Designing a minibinder against a Xanthomonadales aminotransferase/lyase

How does a small protein grip a surface where greasy side chains lie next to charged ones? Covering nonpolar groups frees them from water, which is favorable, but covering a charge is costly unless it finds a partner. That is the problem at this site, where leucines, alanines and a phenylalanine sit among acidic and basic residues. The target is a branched-subunit amino acid aminotransferase/4-amino-4-deoxychorismate lyase from Xanthomonadales.

Target sequence: MRTELNGHAVDVEGLRALALVNYGHFTSMQVCDGGVRGLELHLARLRAATPELFGRELDVDATRAWMRRVVDGERGTRSLRVTVFSRSLDRDRLLEPAAPDVLVACAPARTLAPTPLRVRSVRYQREAPHIKHIGTFGLYHQKRLAQAAGYDDALFVDARDAVAEGSIWNVGFFDGERIVWPDAPALCGVSMQLLHDGLRRLGVPSTARSVSLADIGRFRSAFFTNTSCAFMPIARIDDTPFVVDPALQALLDAAMAEHPWQPI

Starting minibinder, 79 residues: SAIERLIRLLRKLREKGDPATRLLFRVRIKIIKRNAEEILEEFDDGDDEESVEKVLEYLARRFGFSFFEFAYREEKKRR

Predicted structure:
């Protein structure tokens, strides 16, 4: 499995800044025979965050070419991660533009057994939640605390108990007629966007609105979604149980299938 | 046609289902209708058992209709 920095073989010096400084952003995707669902959404997210964090534009055409290079010759499904950071970042002068560095890594696909999750709600919000940043200590720490309490994962709620997002996923709900996405500040995940658009294309109602923790019992089903797993059922949040429904999984798989594996 | 038989079966199965199943089969009918011209180009326009099974296998392979394939075979056994 290949890892490249700015289109070249990577060495220790190329990775030092990334290992020592947690300032950057990334996107992760599944690649199937050189294709990606939602490729343009992944590239747009990288384009948007790069000037916000570094004051420089990302060369998207080069980044895409480097992604293609790293997966060239790979068969079947792989995991691809693109991380943008800067070796020239001056920690004492963060407003000075810093040249983006692009790390592209290919790895074996994660195999996720479809196992209904037991999820604990926790009052926590990611810094700059619209950015998929590499400052992931809080996500892992909250998930670890949920596991220590006997759960599988954590669901983040804000100070008013509005549901936002999971540790590494977006949450969705099914009320019996429509899919409901919480609209509190969270990452606008690529998988969530693809499901929403796919559901719309298939004529299945899908809407965004505020979801209070106190009101989650009004939904029939709950699930998480990220680019590794379009649908993972949630068996319960705290003490609130949900129906685990294979037909709902098949419905959301159909929505995701509306999006082709676009060649990189 | 095989397409018409499969749509009628999906409508029948949809009426028996819970909310997610009803939505799923509504979506499957839409996918079959949207692809009807392609299906007719690939397969004979017959409605005998062989024709229906060929189309069903195609749908299962291309669109992941395995649950529908199982339901069709269970309904066939009851006859």
């Amino acid at each position: 499995m290949r890892t490249e920095l700015n289109g070249h073989a990577v060495d220790v010096e190329g990775l030092r800044a990334l290992a020592l400084v947690n300032y950057g952003h990334f996107t992760s995707m599944q690649v199937c025979d050189g294709g990606v669902r939602g490729l343009e959404l992944h590239l747009a997210r990288l384009r948007a965050a790069t000037p916000e964090l570094f004051g420089r534009e990302l060369d998207v055409d080069a980044t895409r070419a480097w992604m293609r290079r790293v997966v060239d010759g790979e068969r079947g499904t792989r995991s691809l991660r693109v991380t943008v950071f800067s070796r020239s970042l001056d920690r004492d002068r963060l407003l000075e533009p810093a040249a983006p560095d692009v790390l592209v890594a290919c790895a074996p696909a994660r195999t996720l057994a479809p196992t209904p999750l037991r999820v604990r709600s926790v009052r926590y919000q990611r810094e700059a939640p619209h950015i998929k940043h590499i400052g992931t200590f809080g996500l892992y720490h909250q998930k670890r605390l949920a596991q220590a309490a006997g759960y599988d994962d954590a669901l983040f709620v804000d100070a008013r108990d509005a549901v936002a997002e999971g540790s590494i996923w977006n949450v969705g709900f099914f009320d019996g007629e429509r899919i409901v996405w919480p609209d509190a500040p969270a990452l606008c995940g690529v998988s969530m966007q693809l499901l929403h658009d796919g559901l719309r294309r298939l004529g299945v109602p899908s809407t965004a609105r505020s979801v209070s923790l106190a009101d989650i019992g009004r939904f029939r089903s709950a699930f998480f979604t990220n680019t590794s797993c379009a649908f993972m059922p949630i068996a319960r949040i705290d003490d609130t149980p949900f129906v685990v429904d294979p037909a709902l999984q098949a419905l959301l798989d159909a929505a995701m299938a509306e999006h082709p594996w676009q060649p990189i | 046609s095989a397409i018409e038989r499969l749509i009628r079966l999906l409508r029948k199965l949809r009426e028996k289902g819970d909310p997610a199943t009803r939505l799923l089969f509504r979506v499957r009918i839409k996918i079959i209708k949207r692809n009807a011209e392609e299906i007719l180009e690939e397969f004979d326009d017959g409605d005998d058992e062989e024709s229906v099974e060929k189309v069903l296998e195609y749908l299962a392979r291309r669109f992941g209709f395995s649950f529908f394939e199982f339901a069709y075979r269970e309904e066939k056994k009851r006859r």

The binder meets the target mainly through its second helix and the loop just before it. Each step applies one or more edits to the working design, the best one so far, and is judged against it. All structures and outcomes here are computed predictions, and none has been checked by experiment.

1. What happens when p.Pro19Asn, p.Val27Met and p.Lys30Thr are made together in the binder's second helix? Pro19 rests against target Phe174 and Gly176, Val27 against target Leu202 and Leu251, and Lys30 against Leu202. The variant is far inferior by the score, so the starting design stays. No reliable bound arrangement emerges. Reshaping several packing residues at once may spoil the fit, but the blame cannot be divided among them.

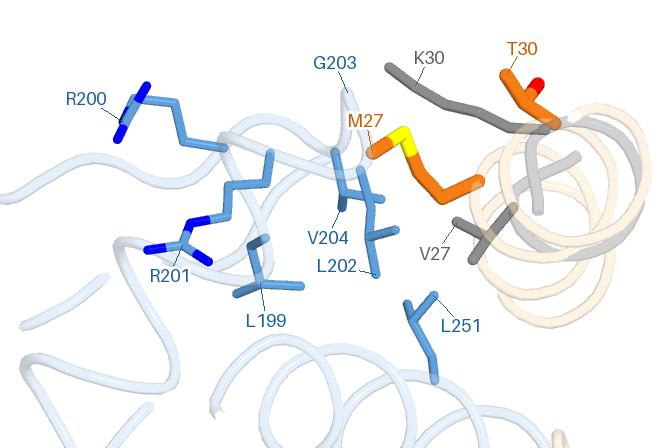
Edits p.Val27Met and p.Lys30Thr are overlaid on the earlier pose near target Leu202 and Leu251, with old side chains in gray, new ones in orange and target residues in blue. Throughout, dashed lines are the polar contacts of just the one model drawn; some don't hold up in repeat predictions, and the text doesn't count them.

2. Does reversing a charge in the binder's fourth helix matter, as in p.Arg73Asp? Arg73 has no lasting contact with the target. This variant is superior by the score, and Asp73 enters the working design. The aspartate makes no lasting contact either, so the interface does not explain the gain.

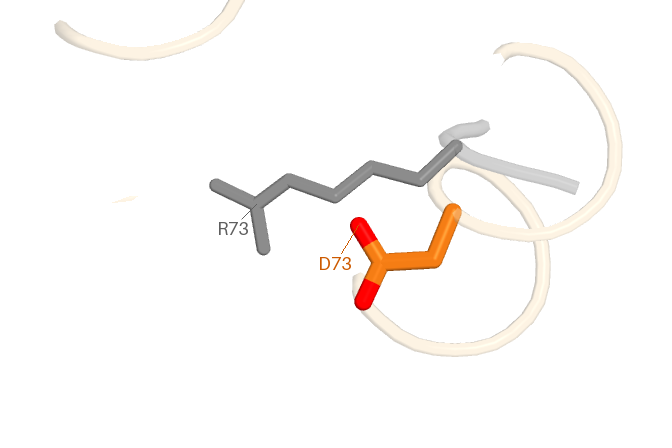
The edit p.Arg73Asp is shown, with no target residue near enough to draw.

3. How does the binder fare with p.Val27Ala, p.Glu41Leu and p.Glu74Ser? Val27 touches target Leu202 and Leu251, while Glu41 in the second helix and Glu74 in the fourth have no regular partner on the target. By the score the result is far inferior, and it is dropped. The variant cannot be placed on the target with confidence. A smaller residue 27 probably covers the leucines less well, and losing the glutamates may affect the binder itself.

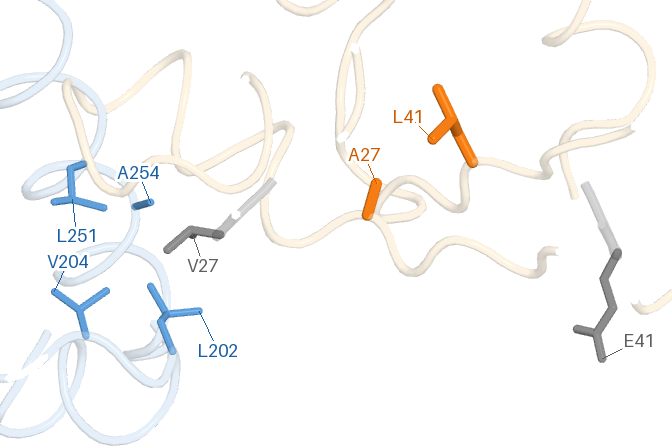
Edits p.Val27Ala and p.Glu41Leu are overlaid on the earlier pose, with target Leu202, Val204, Leu251 and Ala254.

4. What follows from p.Ala20Leu, p.Leu24Val and p.Glu41Leu? Binder Ala20 sits against target Phe174, Ala247 and Leu248, and binder Leu24 against Ala247, Ala250 and Leu251, while Glu41 is outside the interface. The combination is far inferior by the score and is set aside. Its position on the target is uncertain. Adding bulk at 20 while removing it a turn later could make the helix face uneven, and valine also suits helices less well than leucine.

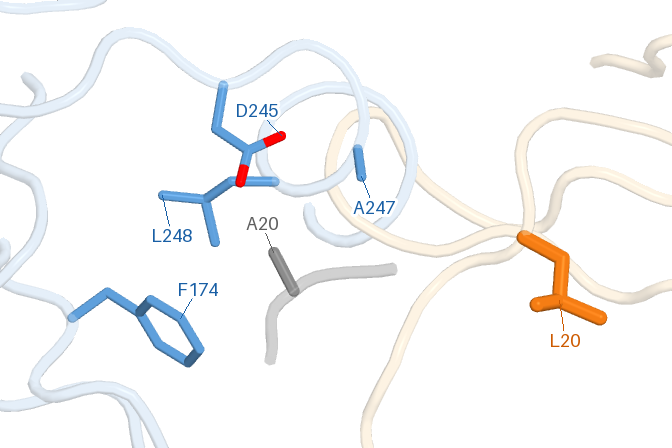
The edit p.Ala20Leu is superimposed on the earlier pose beside target Phe174, Asp245, Ala247 and Leu248.

5. What do p.Asp18Glu, p.Ala20Arg and p.Val27Gly do together? Binder Asp18, in the loop, forms a salt bridge with target Arg220 and lies near the like charge of target Asp245. Ala20 meets target Phe174, Ala247 and Leu248, and Val27 meets Leu202 and Leu251. The score rates this variant far inferior, and nothing is kept. With no dependable pose, the reasons are inferred: arginine brings bulk and charge into a small nonpolar space, while glycine removes a packing side chain and tends to loosen a helix.

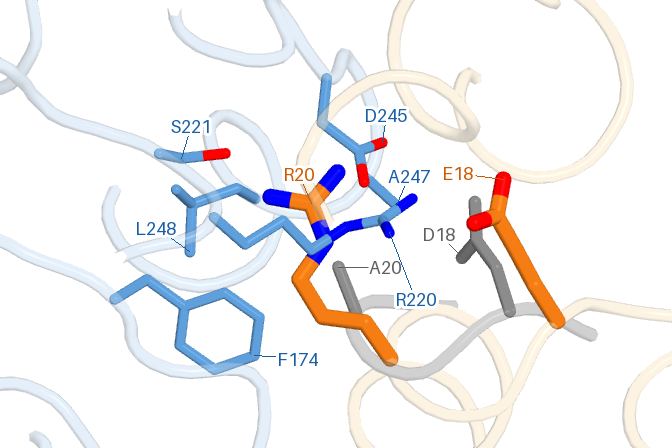
Edits p.Ala20Arg and p.Asp18Glu are overlaid on the earlier pose near target Phe174, Arg220, Asp245 and Leu248.

6. How do p.Leu23Met, p.Leu24Phe and p.Lys30Arg fare, given that each keeps its broad chemical class? Binder Leu23 lies on target Phe174 and Leu251, Leu24 on Ala247, Ala250 and Leu251, and Lys30 on Leu202. The variant proves far inferior by the score and is discarded. Its new contacts cannot be read reliably. Shape may matter here as much as class, since neither flexible methionine nor a flat ring reproduces a branched leucine.

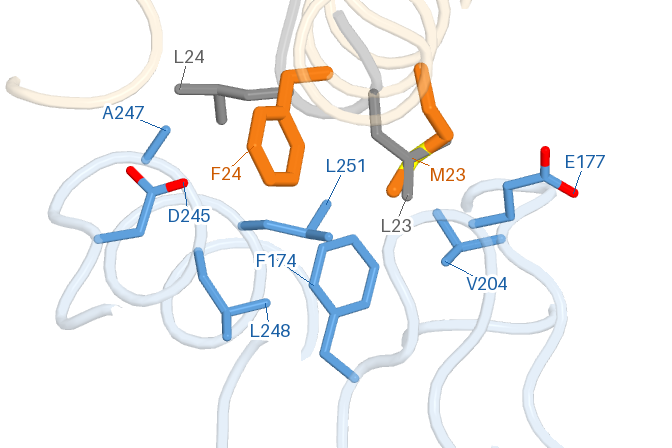
Edits p.Leu24Phe and p.Leu23Met appear with target residues including Phe174, Ala247, Leu248 and Leu251.

7. What does p.Val27Ala do alone, at the binder residue that spans target Leu202 and Leu251? It is inferior by the score, and valine stays. Ala27 still touches Leu202 but no longer reaches Leu251, which suggests that valine's branches are needed to bridge these two target helices. The loss is smaller than in step 3, so the other edits there probably contributed.

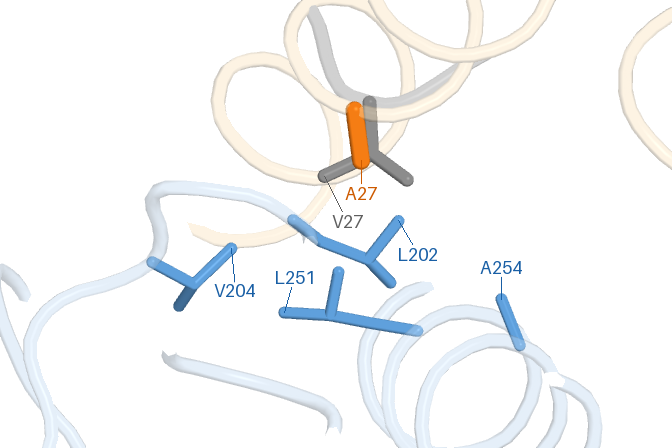
The edit p.Val27Ala is shown with target Leu202, Val204, Leu251 and Ala254.

8. And what of p.Ala20Leu alone, where the binder's alanine meets target Phe174, Ala247 and Leu248? By the score it is inferior, so alanine remains. Leu20 keeps those partners and adds target Asp245. However, binder Pro19 loses Phe174 and Gly176, and binder Leu23 loses Phe174. The larger side chain seems to act as a wedge, gaining contact for itself while lifting its neighbors away.

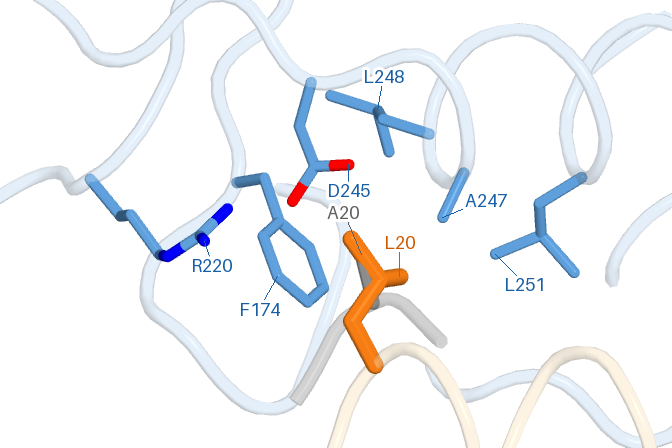
The edit p.Ala20Leu is shown among target Phe174, Asp245, Ala247 and Leu248.

9. What comes of combining p.Ala20Leu, p.Arg26His and p.Val27Arg? Ala20 adjoins target Phe174, Ala247 and Leu248, Arg26 donates a hydrogen bond to the backbone of target Gly203, and Val27 covers Leu202 and Leu251. The outcome is far inferior by the score, leaving the working design unchanged. No trustworthy pose is found. Beyond the cost of Leu20, histidine may be too short for the hydrogen bond, and a charge at 27 probably suits the leucines poorly.

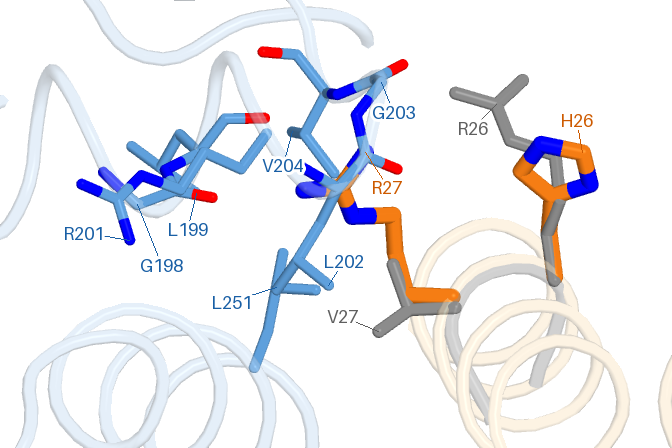
Edits p.Val27Arg and p.Arg26His are superimposed on the earlier pose near target Leu202, Gly203 and Leu251.

10. Where do p.Asp18Glu, p.Arg28Tyr and p.Ile31Leu lead? Binder Asp18 pairs with target Arg220 close to target Asp245, Arg28 only grazes target Ala250, and Ile31 leans on target Leu202. The variant is superior by the score, and all three edits join Asp73 in the working design. Glu18 keeps the salt bridge without the close approach to Asp245, Tyr28 still only grazes Ala250, and Leu31 stays on Leu202. The longer acid plausibly eases charge repulsion, although no edit here is tested alone, so the credit belongs to the set.

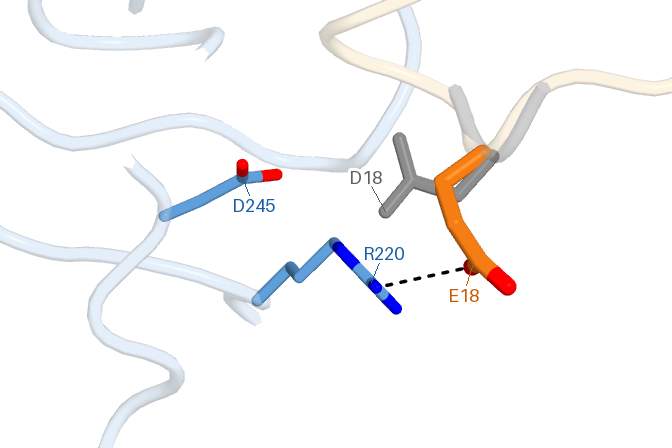
The edit p.Asp18Glu is shown with target Arg220 and Asp245.

11. How does this working design respond to p.Leu13Phe, p.Ala20Leu and p.Ile29Gly? Of the old residues, only Ala20 consistently touches the target, at Phe174, Ala247 and Leu248. The result is far inferior by the score and is not retained. The binder shifts and Leu20 adds target Asp245, while Pro19 leaves Phe174 and Gly176 and Leu23 leaves Leu251. Phe13 and Gly29 gain no steady partner, but they may disturb the binder's first and second helices, compounding the crowding at 20.

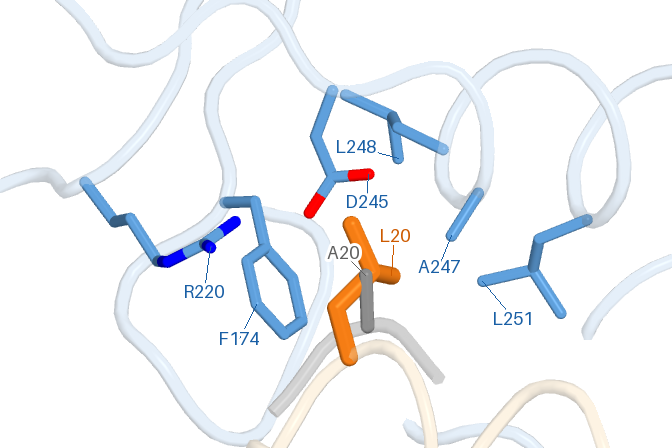
The edit p.Ala20Leu appears with target residues including Phe174, Asp245, Leu248 and Leu251.

12. Does p.Ala20Leu alone behave differently with the edits of step 10 in place? Ala20 still sits against target Phe174, Ala247 and Leu248. Once more the leucine variant is inferior by the score and is rejected. Leu20 again reaches target Asp245 and Pro19 again loses Phe174 and Gly176, and now binder Glu18 also loses its salt bridge to Arg220. Bulk at 20 apparently displaces the start of the helix in both backgrounds.

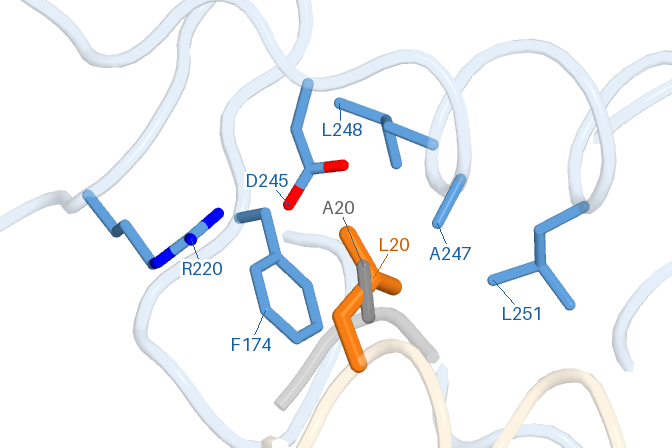
The edit p.Ala20Leu is drawn beside target Phe174, Arg220, Asp245 and Ala247.

13. What is the effect of p.Ala20Leu with p.Leu31Ile and p.Glu42Pro? Ala20 occupies its place by target Phe174, Ala247 and Leu248, Leu31 touches target Leu202, and Glu42 has no stable target contact. The score marks this variant as far inferior, and it goes no further. Its placement is unresolved. Isoleucine at 31 was compatible with a bound pose earlier, so likelier causes are Leu20 and the proline, which lacks the backbone hydrogen that a helix uses for bonding.

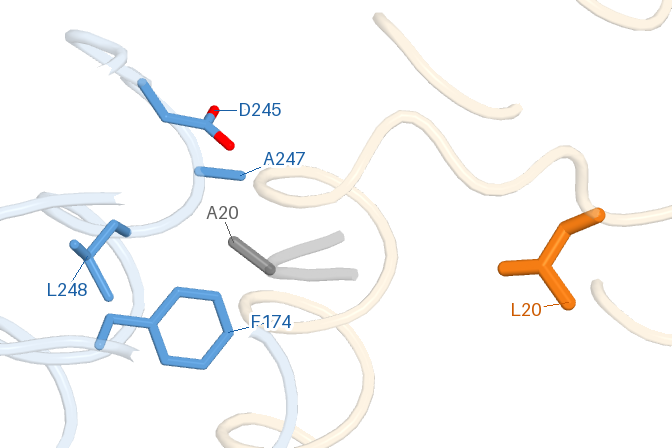
The edit p.Ala20Leu is overlaid on the earlier pose with target Phe174, Asp245, Ala247 and Leu248.

14. What does p.Lys16Arg bring to the binder's first helix, where the lysine has no persistent target contact? The two designs are about level by the score, so Lys16 stays. Arg16 also finds no partner on the target, and keeping a positive charge outside the interface probably changes little.

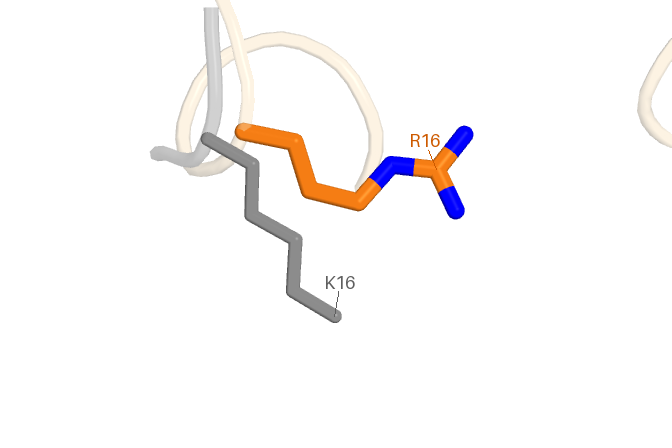
The edit p.Lys16Arg is shown, with no target residue within drawing range.

15. How do p.Pro19Ala, p.Leu23Val and p.Arg26Tyr turn out? Binder Pro19 now touches target Arg220 as well as Phe174 and Gly176, Leu23 lies on Phe174 and Leu251, and Arg26 bonds to the Gly203 backbone. This variant is far inferior by the score, and the working design stands. The binder moves, and none of the new residues holds a steady target contact. Binder Glu18 also parts from Arg220, and Lys30 from Leu202. The old residues probably help seat the helix, though their separate roles are not resolved.

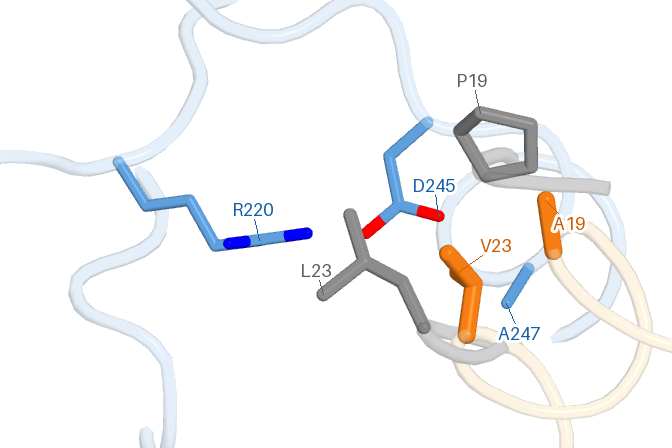
Edits p.Leu23Val and p.Pro19Ala are shown with the old binder laid onto the new pose, near target Arg220, Asp245 and Ala247.

16. What about p.Asn35His, farther along the binder's second helix, where the asparagine does not regularly meet the target? By the score the variant is essentially equivalent, and Asn35 is retained. His35 makes no lasting contact either, which is consistent with a position beyond the binding face.

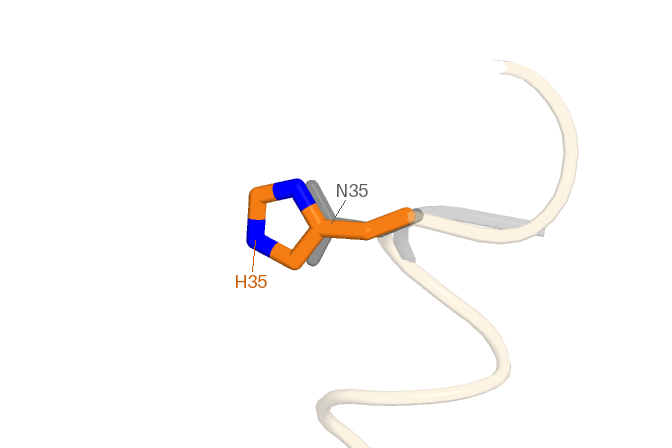
The edit p.Asn35His is shown, with no target residue close enough to include.

17. What results from p.Ala20Leu, p.Gly64Ala and p.Lys77Leu? Ala20 contacts target Phe174, Ala247 and Leu248, whereas Gly64 in a loop and Lys77 in the fourth helix have no steady target partners. The variant is far inferior by the score and is not adopted. Yet new contacts form: binder Leu20 reaches target Asp245, Ala64 meets Asp253, Leu23 meets Val204, Phe67 meets Ala250, and Lys30 bonds to the Arg201 backbone. Meanwhile Pro19 loses Phe174 and Gly176, and Leu23 loses Phe174. The additions apparently cannot offset the disruption around Phe174, and the edits at 64 and 77 may carry costs of their own.

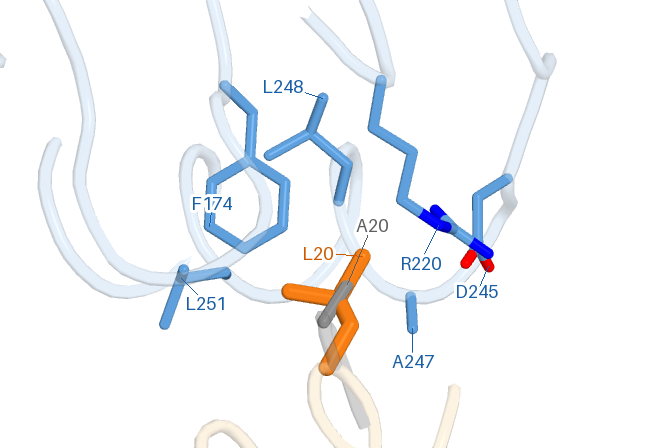
The edit p.Ala20Leu is shown with target Phe174, Arg220, Asp245, Ala247, Leu248 and Leu251.

The best design overall is the one from step 10, carrying p.Asp18Glu, p.Arg28Tyr, p.Ile31Leu and p.Arg73Asp. It is far superior to the start by the score, and its interface is predicted with confidence.

Final sequence: SAIERLIRLLRKLREKGEPATRLLFRVYIKLIKRNAEEILEEFDDGDDEESVEKVLEYLARRFGFSFFEFAYDEEKKRR

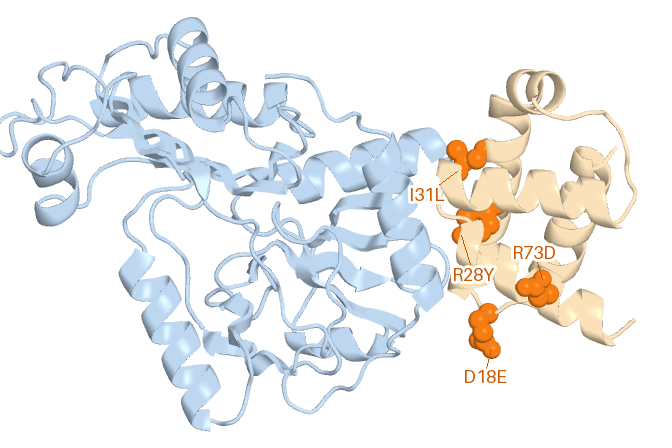
The whole final complex is shown with the target in pale blue, the binder in pale orange and the side chains that differ from the start as orange spheres.

For this target, the predictions favor a helix with a closely fitted nonpolar face. Binder Pro19 and a small Ala20 sit by target Phe174. Binder Leu23 and Leu24 cover target Leu251 and its neighbors, Val27 bridges Leu251 and Leu202, and Lys30 and Leu31 lie against Leu202. From the fourth helix, binder Phe67 rests on target Ala247.

Around that face, the favored design uses long charged side chains: binder Glu18 pairs with target Arg220 while staying clear of Asp245, Arg26 bonds to the Gly203 backbone, and Arg34 pairs with Glu258. Binder Asp73 is also favored, for reasons the contacts do not reveal.

The predictions argue most directly against enlarging position 20 or shrinking position 27. Less directly, because the edits came in groups, they discourage charge at either position, new glycines or prolines within the second helix, and reshaping positions 19, 23 and 24. They favor side chains sized so that their neighbors stay seated on the target.